# Designing a minibinder against serine O-acetyltransferase

The target is serine O-acetyltransferase from Bacteroidales.

Target sequence: MKAYWWYRYYKLGVKLGFTIGYNSLGYGVLIPHHGTIVVNGNARVGNFAVLHTCTCIAGKKEIGDYLYFSTGSQIVGNINLGDGITVASHSLVNHSEDSNLLLAGVPAVVKRLNYTKWPETDRVYNSRVQRVKTLFNRFYS

Starting binder sequence: MSKLKELAKELAEEAVEFKKEKYKKLGIKNPKIKVFIIPLVDEDGNYFLEIIVIASKDGYGAININWFEAPNKEDYEEVLKN

Predicted starting complex, target first:
Amino acid sequence: MKAYWWYRYYKLGVKLGFTIGYNSLGYGVLIPHHGTIVVNGNARVGNFAVLHTCTCIAGKKEIGDYLYFSTGSQIVGNINLGDGITVASHSLVNHSEDSNLLLAGVPAVVKRLNYTKWPETDRVYNSRVQRVKTLFNRFYS
Amino acid sequence: MSKLKELAKELAEEAVEFKKEKYKKLGIKNPKIKVFIIPLVDEDGNYFLEIIVIASKDGYGAININWFEAPNKEDYEEVLKN
């Protein structure tokens, strides 16, 4: 039974271009396009992450809710990131950071403090987040 | 219907809603939906479920992933029955 489900998860990942730890992500995760995404099985990412293609989260780490992880970026090292982190395209994050930040560059640095979380940037994104929150709140009620 | 089957259905409907809203200028209606429900047990013996929804039309699609601890063993075991 468990081997069967692991095989199915593995095969789906190969088809979609994912190498993602089965327990590494939360709920409400959006992957706008299939393609190469790597998330180490020892990484823990919170709810409502957006993962773009050509991204990699390597090594053991804790990352909060509302990660927006743009194309071509990497988060490496045994570091921790807070909630509401936005990583600009083609960036390498290798230091721990607090919450609500825009990170960019190689190596990435804080470009903006108190940065708007991705669901608040667009009404369509916000509506999706609210619908998913409502569903999971009801599911556990 | 189990709570899990209801949740999976509603997550699929949400994926359709999101797809319609995001791509409305492209006239996308009734995207093809695939739902995968995967039961997993972590190394500590906790029961987890992963619901993956793929909403696609004409080769374009968004993938929604929902990984969460099963609220009870019965919901987990329902997945095992298919």

All structures and outcomes described here were computed, and none was measured.

## Step 1: K3R/L4F

In the binder's first helix, K3 and L4 both rested against target F139, and K3 also hydrogen-bonded to its backbone. Predicted binding held steady with K3R/L4F, so the starting design was kept. R3 moved the hydrogen bond to the backbone of target R138, while F4 only grazed target Y140. The extra bulk apparently found little to grip.

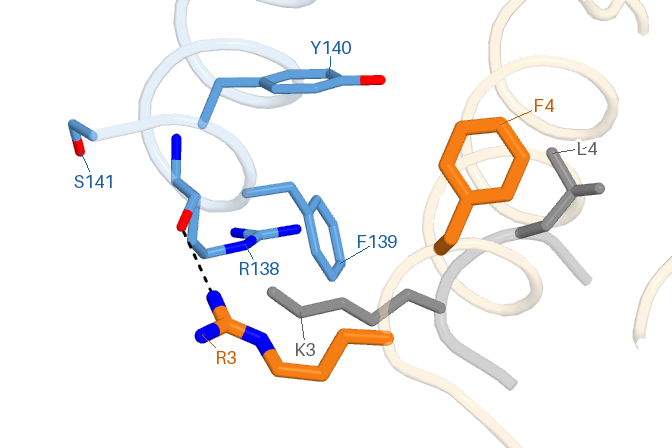
K3R/L4F near target R138, F139 and Y140, with old side chains in gray, new ones in orange and target residues in blue. Throughout, dashed lines are the polar contacts of just the one model drawn; the text goes by what most predictions agree on, which may be fewer bonds.

## Step 2: F18L

Binder F18, further along that helix, lay against target L30, V124, Y125 and R128. In predicted binding, F18L was on par with the starting design and was not adopted. Leucine kept these partners except V124, suggesting that a smaller hydrophobic side chain could serve here.

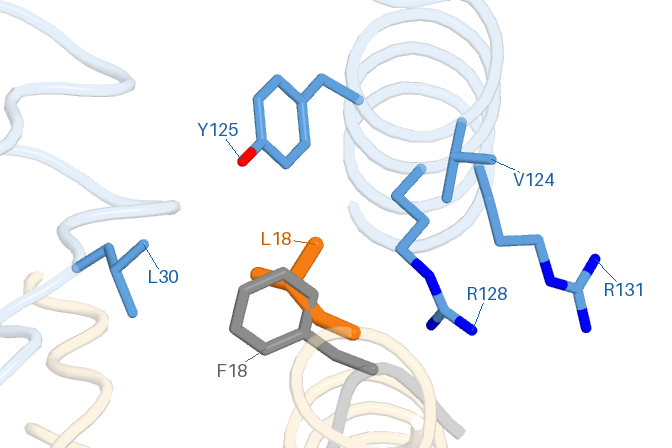
F18L beside target L30, V124, Y125 and R128.

## Step 3: I63T

In the binder's third strand, I63 touched target F18, I31 and H34 and paired with the backbone of I31. Modeling suggested that I63T gained affinity, making it the best design so far. Threonine preserved the pairing and the contact with target F18, and hydrogen-bonded to H34. It probably suited the site because it retains the branched shape that favors strands while offering the histidine a hydroxyl group.

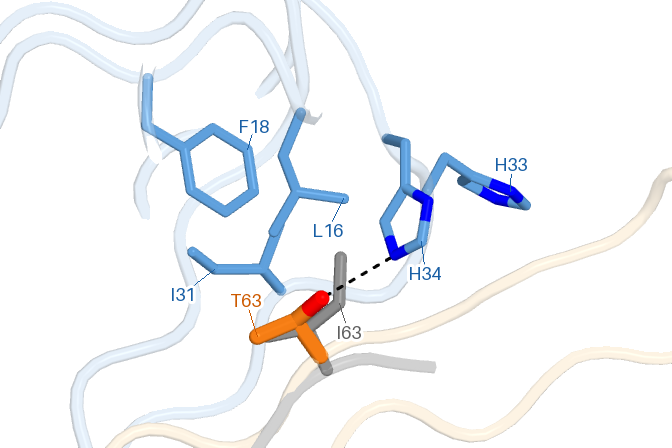
I63T among target F18, I31 and H34.

## Step 4: K25R/W67N

Binder K25, in a loop, had no lasting target contact. W67, in the third strand, lay against target N23, L25 and G26 and hydrogen-bonded to the backbones of Y22, G26 and Y27. The predicted effect of K25R/W67N was favorable, and both mutations were carried forward.

R25 merely brushed target V124. N67 kept the pairing with target G26 and Y27 and bonded to the backbone of L25, while binder F48 reached target N23. A compact amide may fit this loop better than an indole ring, although neither mutation was tried alone.

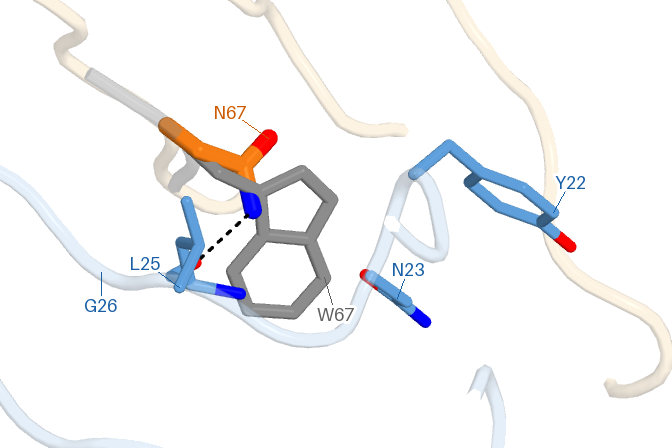
W67N beside target Y22, N23, L25 and G26.

## Step 5: A62S/N66H

In the third strand, binder A62 touched target P32 and bonded through its backbone to H34. Binder N66 met target Y27 and bonded to the backbone of G28. The A62S/N66H variant was expected to keep the affinity of the best design so far, and did not replace it. Both residues preserved these interactions, and H66 also reached target V132, without evident benefit.

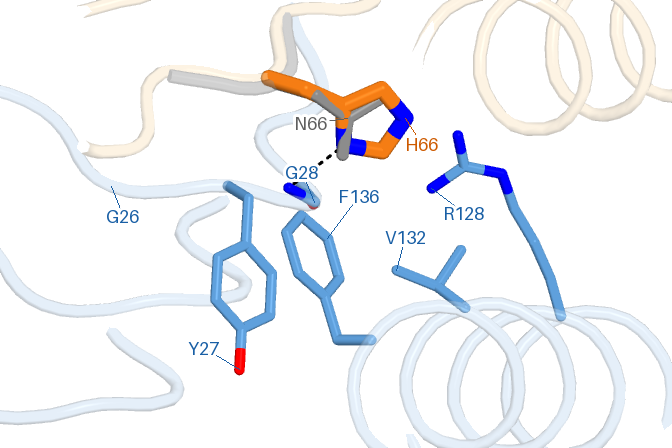
N66H near target Y27, G28 and V132.

## Step 6: K22M/I38F/L40F

Binder K22, in the first helix, hydrogen-bonded to the backbone of target P32. In the first strand, I38 touched target Y9, and L40 touched target W5, W6 and Y22. In the model, K22M/I38F/L40F performed on par with the best design so far and was set aside.

F38 spread across target R8, Y9 and L12, and F40 met Y9 and Y22, but M22 lost the hydrogen bond and only skimmed target Y125. Gains and losses may have canceled.

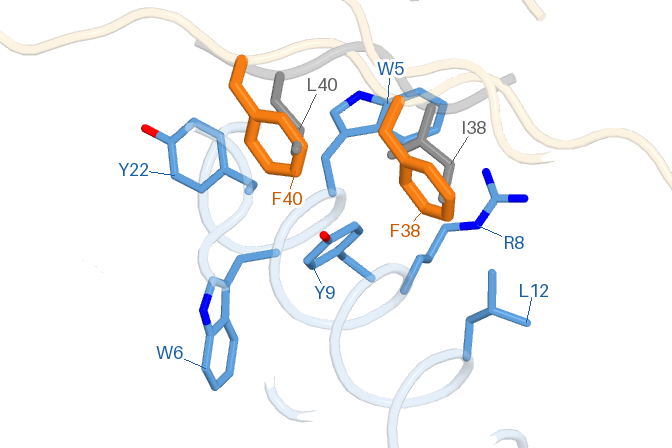
I38F/L40F against target W5, W6, R8, Y9, L12 and Y22.

## Step 7: P71F

Binder P71, in the loop after the third strand, touched target F139. The predicted result of P71F was essentially unchanged binding, and proline stayed. The ring reached both target F139 and Y140, but binder L4 lost F139, so this patch may simply have been shared out differently.

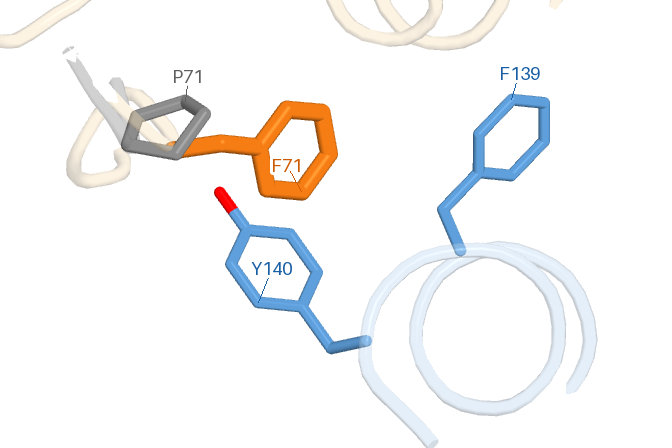
P71F beside target F139 and Y140.

## Step 8: L7Y/E14V

In the first helix, binder L7 nestled against target L135, F136 and F139, while E14 formed salt bridges with target R128 and R131. L7Y/E14V was predicted to bind less well than the best design so far and was dropped. Y7 retained only F139, and V14 touched R131 but could form no salt bridge. Poorer hydrophobic fit, lost charge pairing or both could explain the decline.

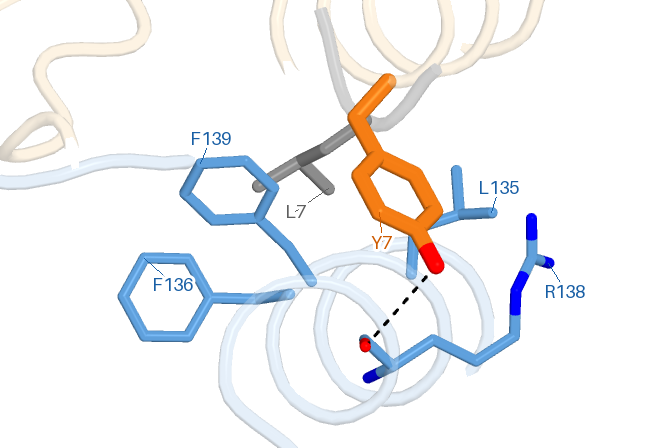
L7Y near target L135, F136 and F139.

## Step 9: A62R

Binder A62 still touched target P32 and made its backbone bond to H34. Modeling suggested that A62R retained the existing affinity, and it was not kept. Arginine preserved both interactions and added a hydrogen bond to the backbone of P32, perhaps too little to repay immobilizing a long, flexible side chain.

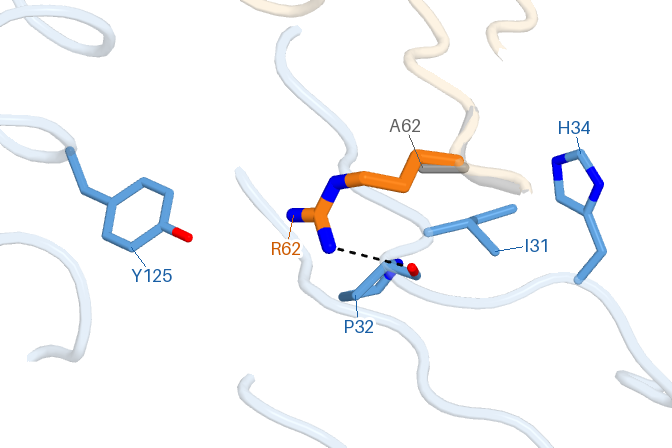
A62R beside target P32 and H34.

## Step 10: E43D

Binder E43 sat in a loop without a persistent target partner. The computed effect of E43D on binding was neutral, leaving the best design so far unchanged. D43 formed a salt bridge with target K2, but such pairs often contribute little when surrounded by water.

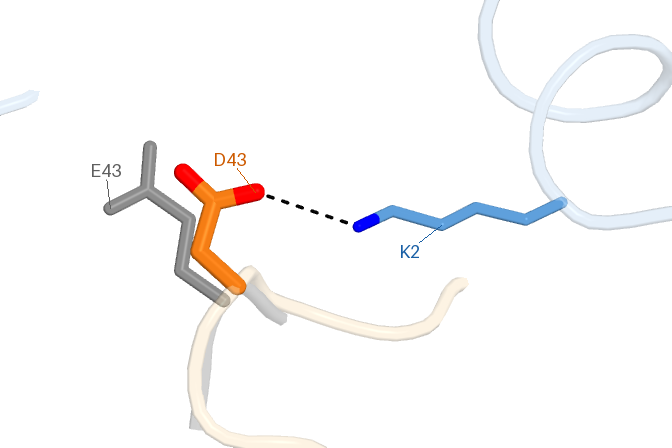
E43D near target K2.

## Step 11: A62V/T63N/N67R

These mutations all fell in the binder's third strand, where A62 and T63 hydrogen-bonded to target H34 and N67 bonded to the backbones of target L25, G26 and Y27. The A62V/T63N/N67R variant was expected to lose a great deal of affinity and was discarded.

Neither V62 nor N63 bonded to target H34. R67 reached target Y22 and N23 but gave up the bonds to L25 and Y27. The strand pairing probably loosened, though no single mutation could be blamed.

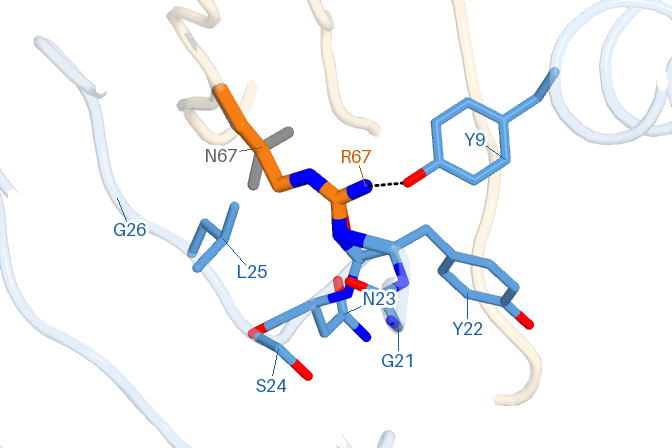
N67R beside target Y22, N23, L25 and G26.

## Step 12: L40K/N67W

Binder L40 lay among target W5, W6 and Y22, while N67 bonded to the target backbone from L25 to Y27. L40K/N67W was predicted to perform far worse than the best design so far and was not retained.

K40 bonded to the backbone of target Y22 but left both tryptophans. The restored W67 kept only the bond to G26, and binder E50 and I52 lost target Y9. A charge in this aromatic patch, renewed bulk at position 67 or both may have displaced the binder's sheet.

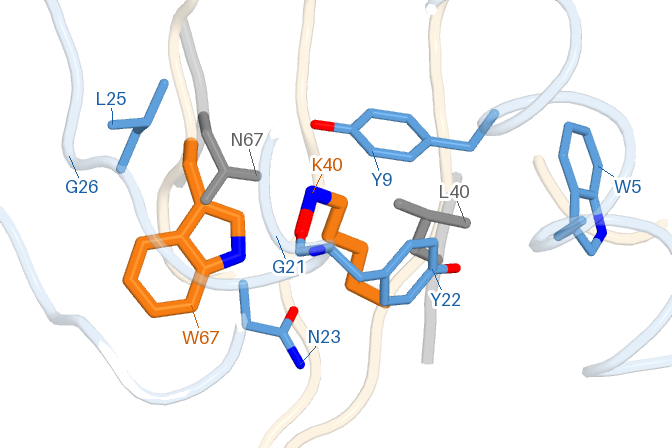
L40K/N67W near target W5, Y9, Y22, N23 and G26.

## Step 13: I38F/L40F/N66H

Binder I38 touched target Y9, L40 met target W5, W6 and Y22, and N66 engaged target Y27 and G28. Predicted binding improved with I38F/L40F/N66H, which became the best design so far.

F38 covered target R8, Y9 and L12, while F40 touched only Y22. H66 kept its partners and extended to target V132 and F136. These mutations had appeared in the neutral variants of steps 5 and 6, alongside A62S or K22M. Modest packing gains may have added up here, or those companions may have masked them earlier.

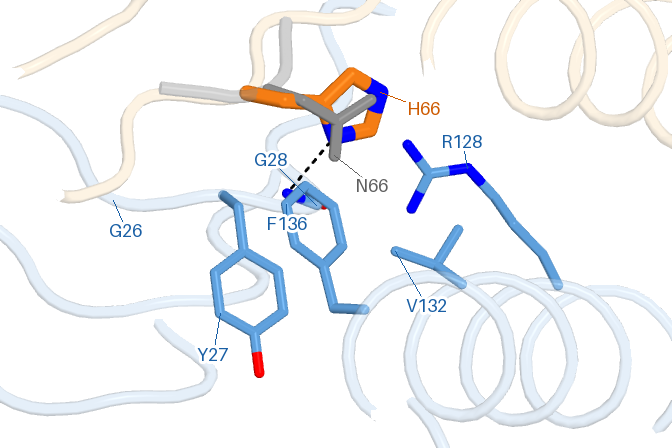
N66H among target Y27, G28, V132 and F136.

## Step 14: L11Q/P39R

Binder L11, in the first helix, contacted target L135 and F136, and P39, in the first strand, rested on target W5. L11Q/P39R was computed to be inferior to the best design so far and was dropped. Both residues kept their partners, and Q11 bonded to the backbone of target V132, but binder E14 lost V132 and binder F18 lost target V124. A polar amide may sit poorly on this hydrophobic surface, though replacing proline could also have reshaped the strand.

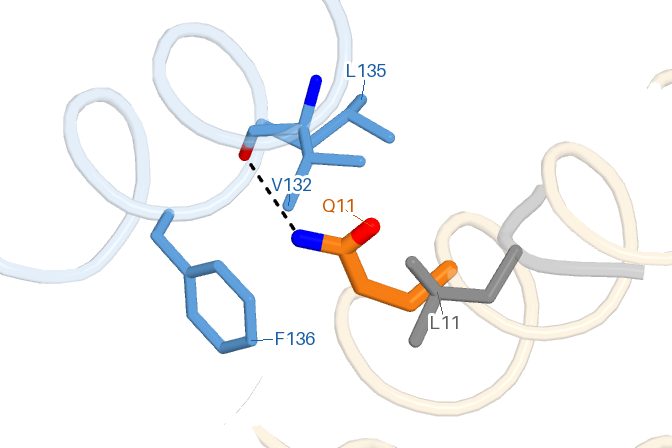
L11Q beside target V132, L135 and F136.

## Step 15: E69P

Binder E69, in the third strand, hydrogen-bonded through its backbone to target Y140. Modeling suggested that E69P left affinity about the same, and glutamate was kept. Proline maintained the bond, consistent with an interaction that needs no particular side chain.

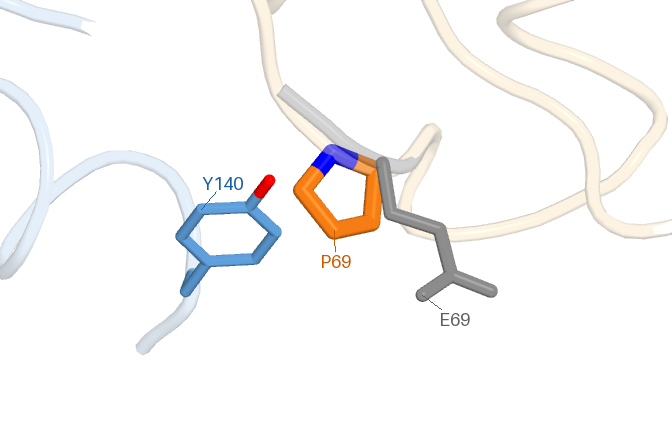
E69P near target Y140.

## Step 16: L7E/K22E

Binder L7 lay against target L135, F136 and F139, while K22 now touched and hydrogen-bonded to target Y125. The predicted effect of L7E/K22E was strongly unfavorable, and it was discarded.

E7 retained only F139, E22 scarcely reached Y125, and binder E21 lost its salt bridge with target R131. As in step 8, replacing L7 forfeited L135 and F136, suggesting that leucine fits this patch well, although both variants carried a second mutation.

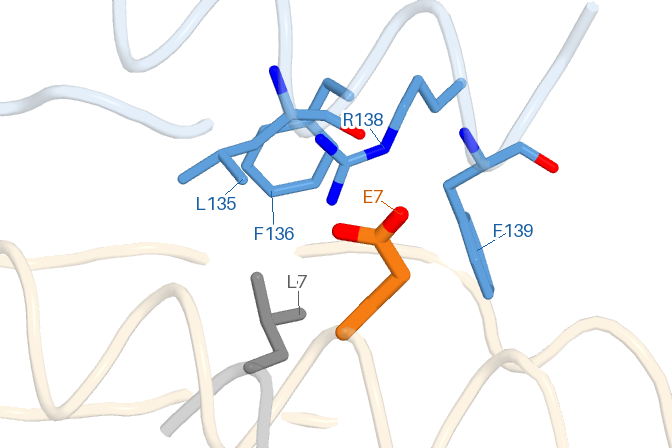
L7E near target L135, F136 and F139.

## What the target wants from a binder

The best design overall came from step 13. It carried K25R/I38F/L40F/I63T/N66H/W67N and was predicted to bind far better than the starting design, with a confidently modeled interface.

Final binder sequence: MSKLKELAKELAEEAVEFKKEKYKRLGIKNPKIKVFIFPFVDEDGNYFLEIIVIASKDGYGATNIHNFEAPNKEDYEEVLKN

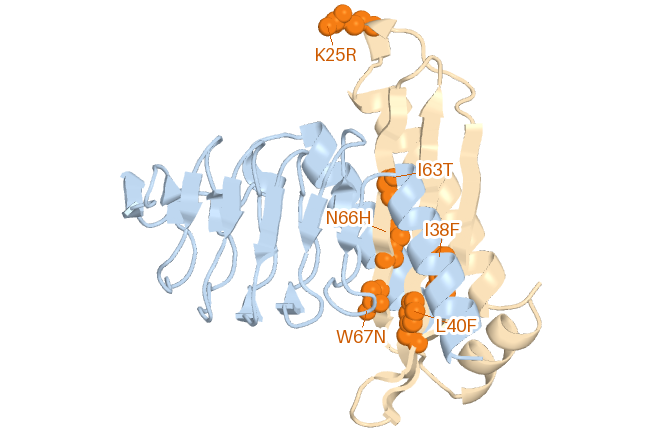
The final complex, with the target in pale blue, the binder in pale orange and mutated side chains as orange spheres.

The predictions favor a binder strand, at positions 63 to 67, that pairs with the target backbone between G26 and I31. Threonine at 63, bonding to target H34, was the only improvement traced to a single mutation. Histidine at 66 and a compact asparagine at 67 belonged to successful combinations.

On either side of this strand, the predictions favor hydrophobic cover. Binder L7 and L11 met target L135 and F136, phenylalanine or leucine at 18 met target L30 and Y125, and F38 and F40 met target Y9 and Y22, respectively. Binder E14 supplied a negative charge for target R128 and R131.

The models argue against polar or charged residues at binder positions 7, 11 and 40, loss of the acid at 14, and bulky residues at 67, though each warning rests on combined mutations. Extra contacts at 43, 62 and 71 brought no clear predicted gain.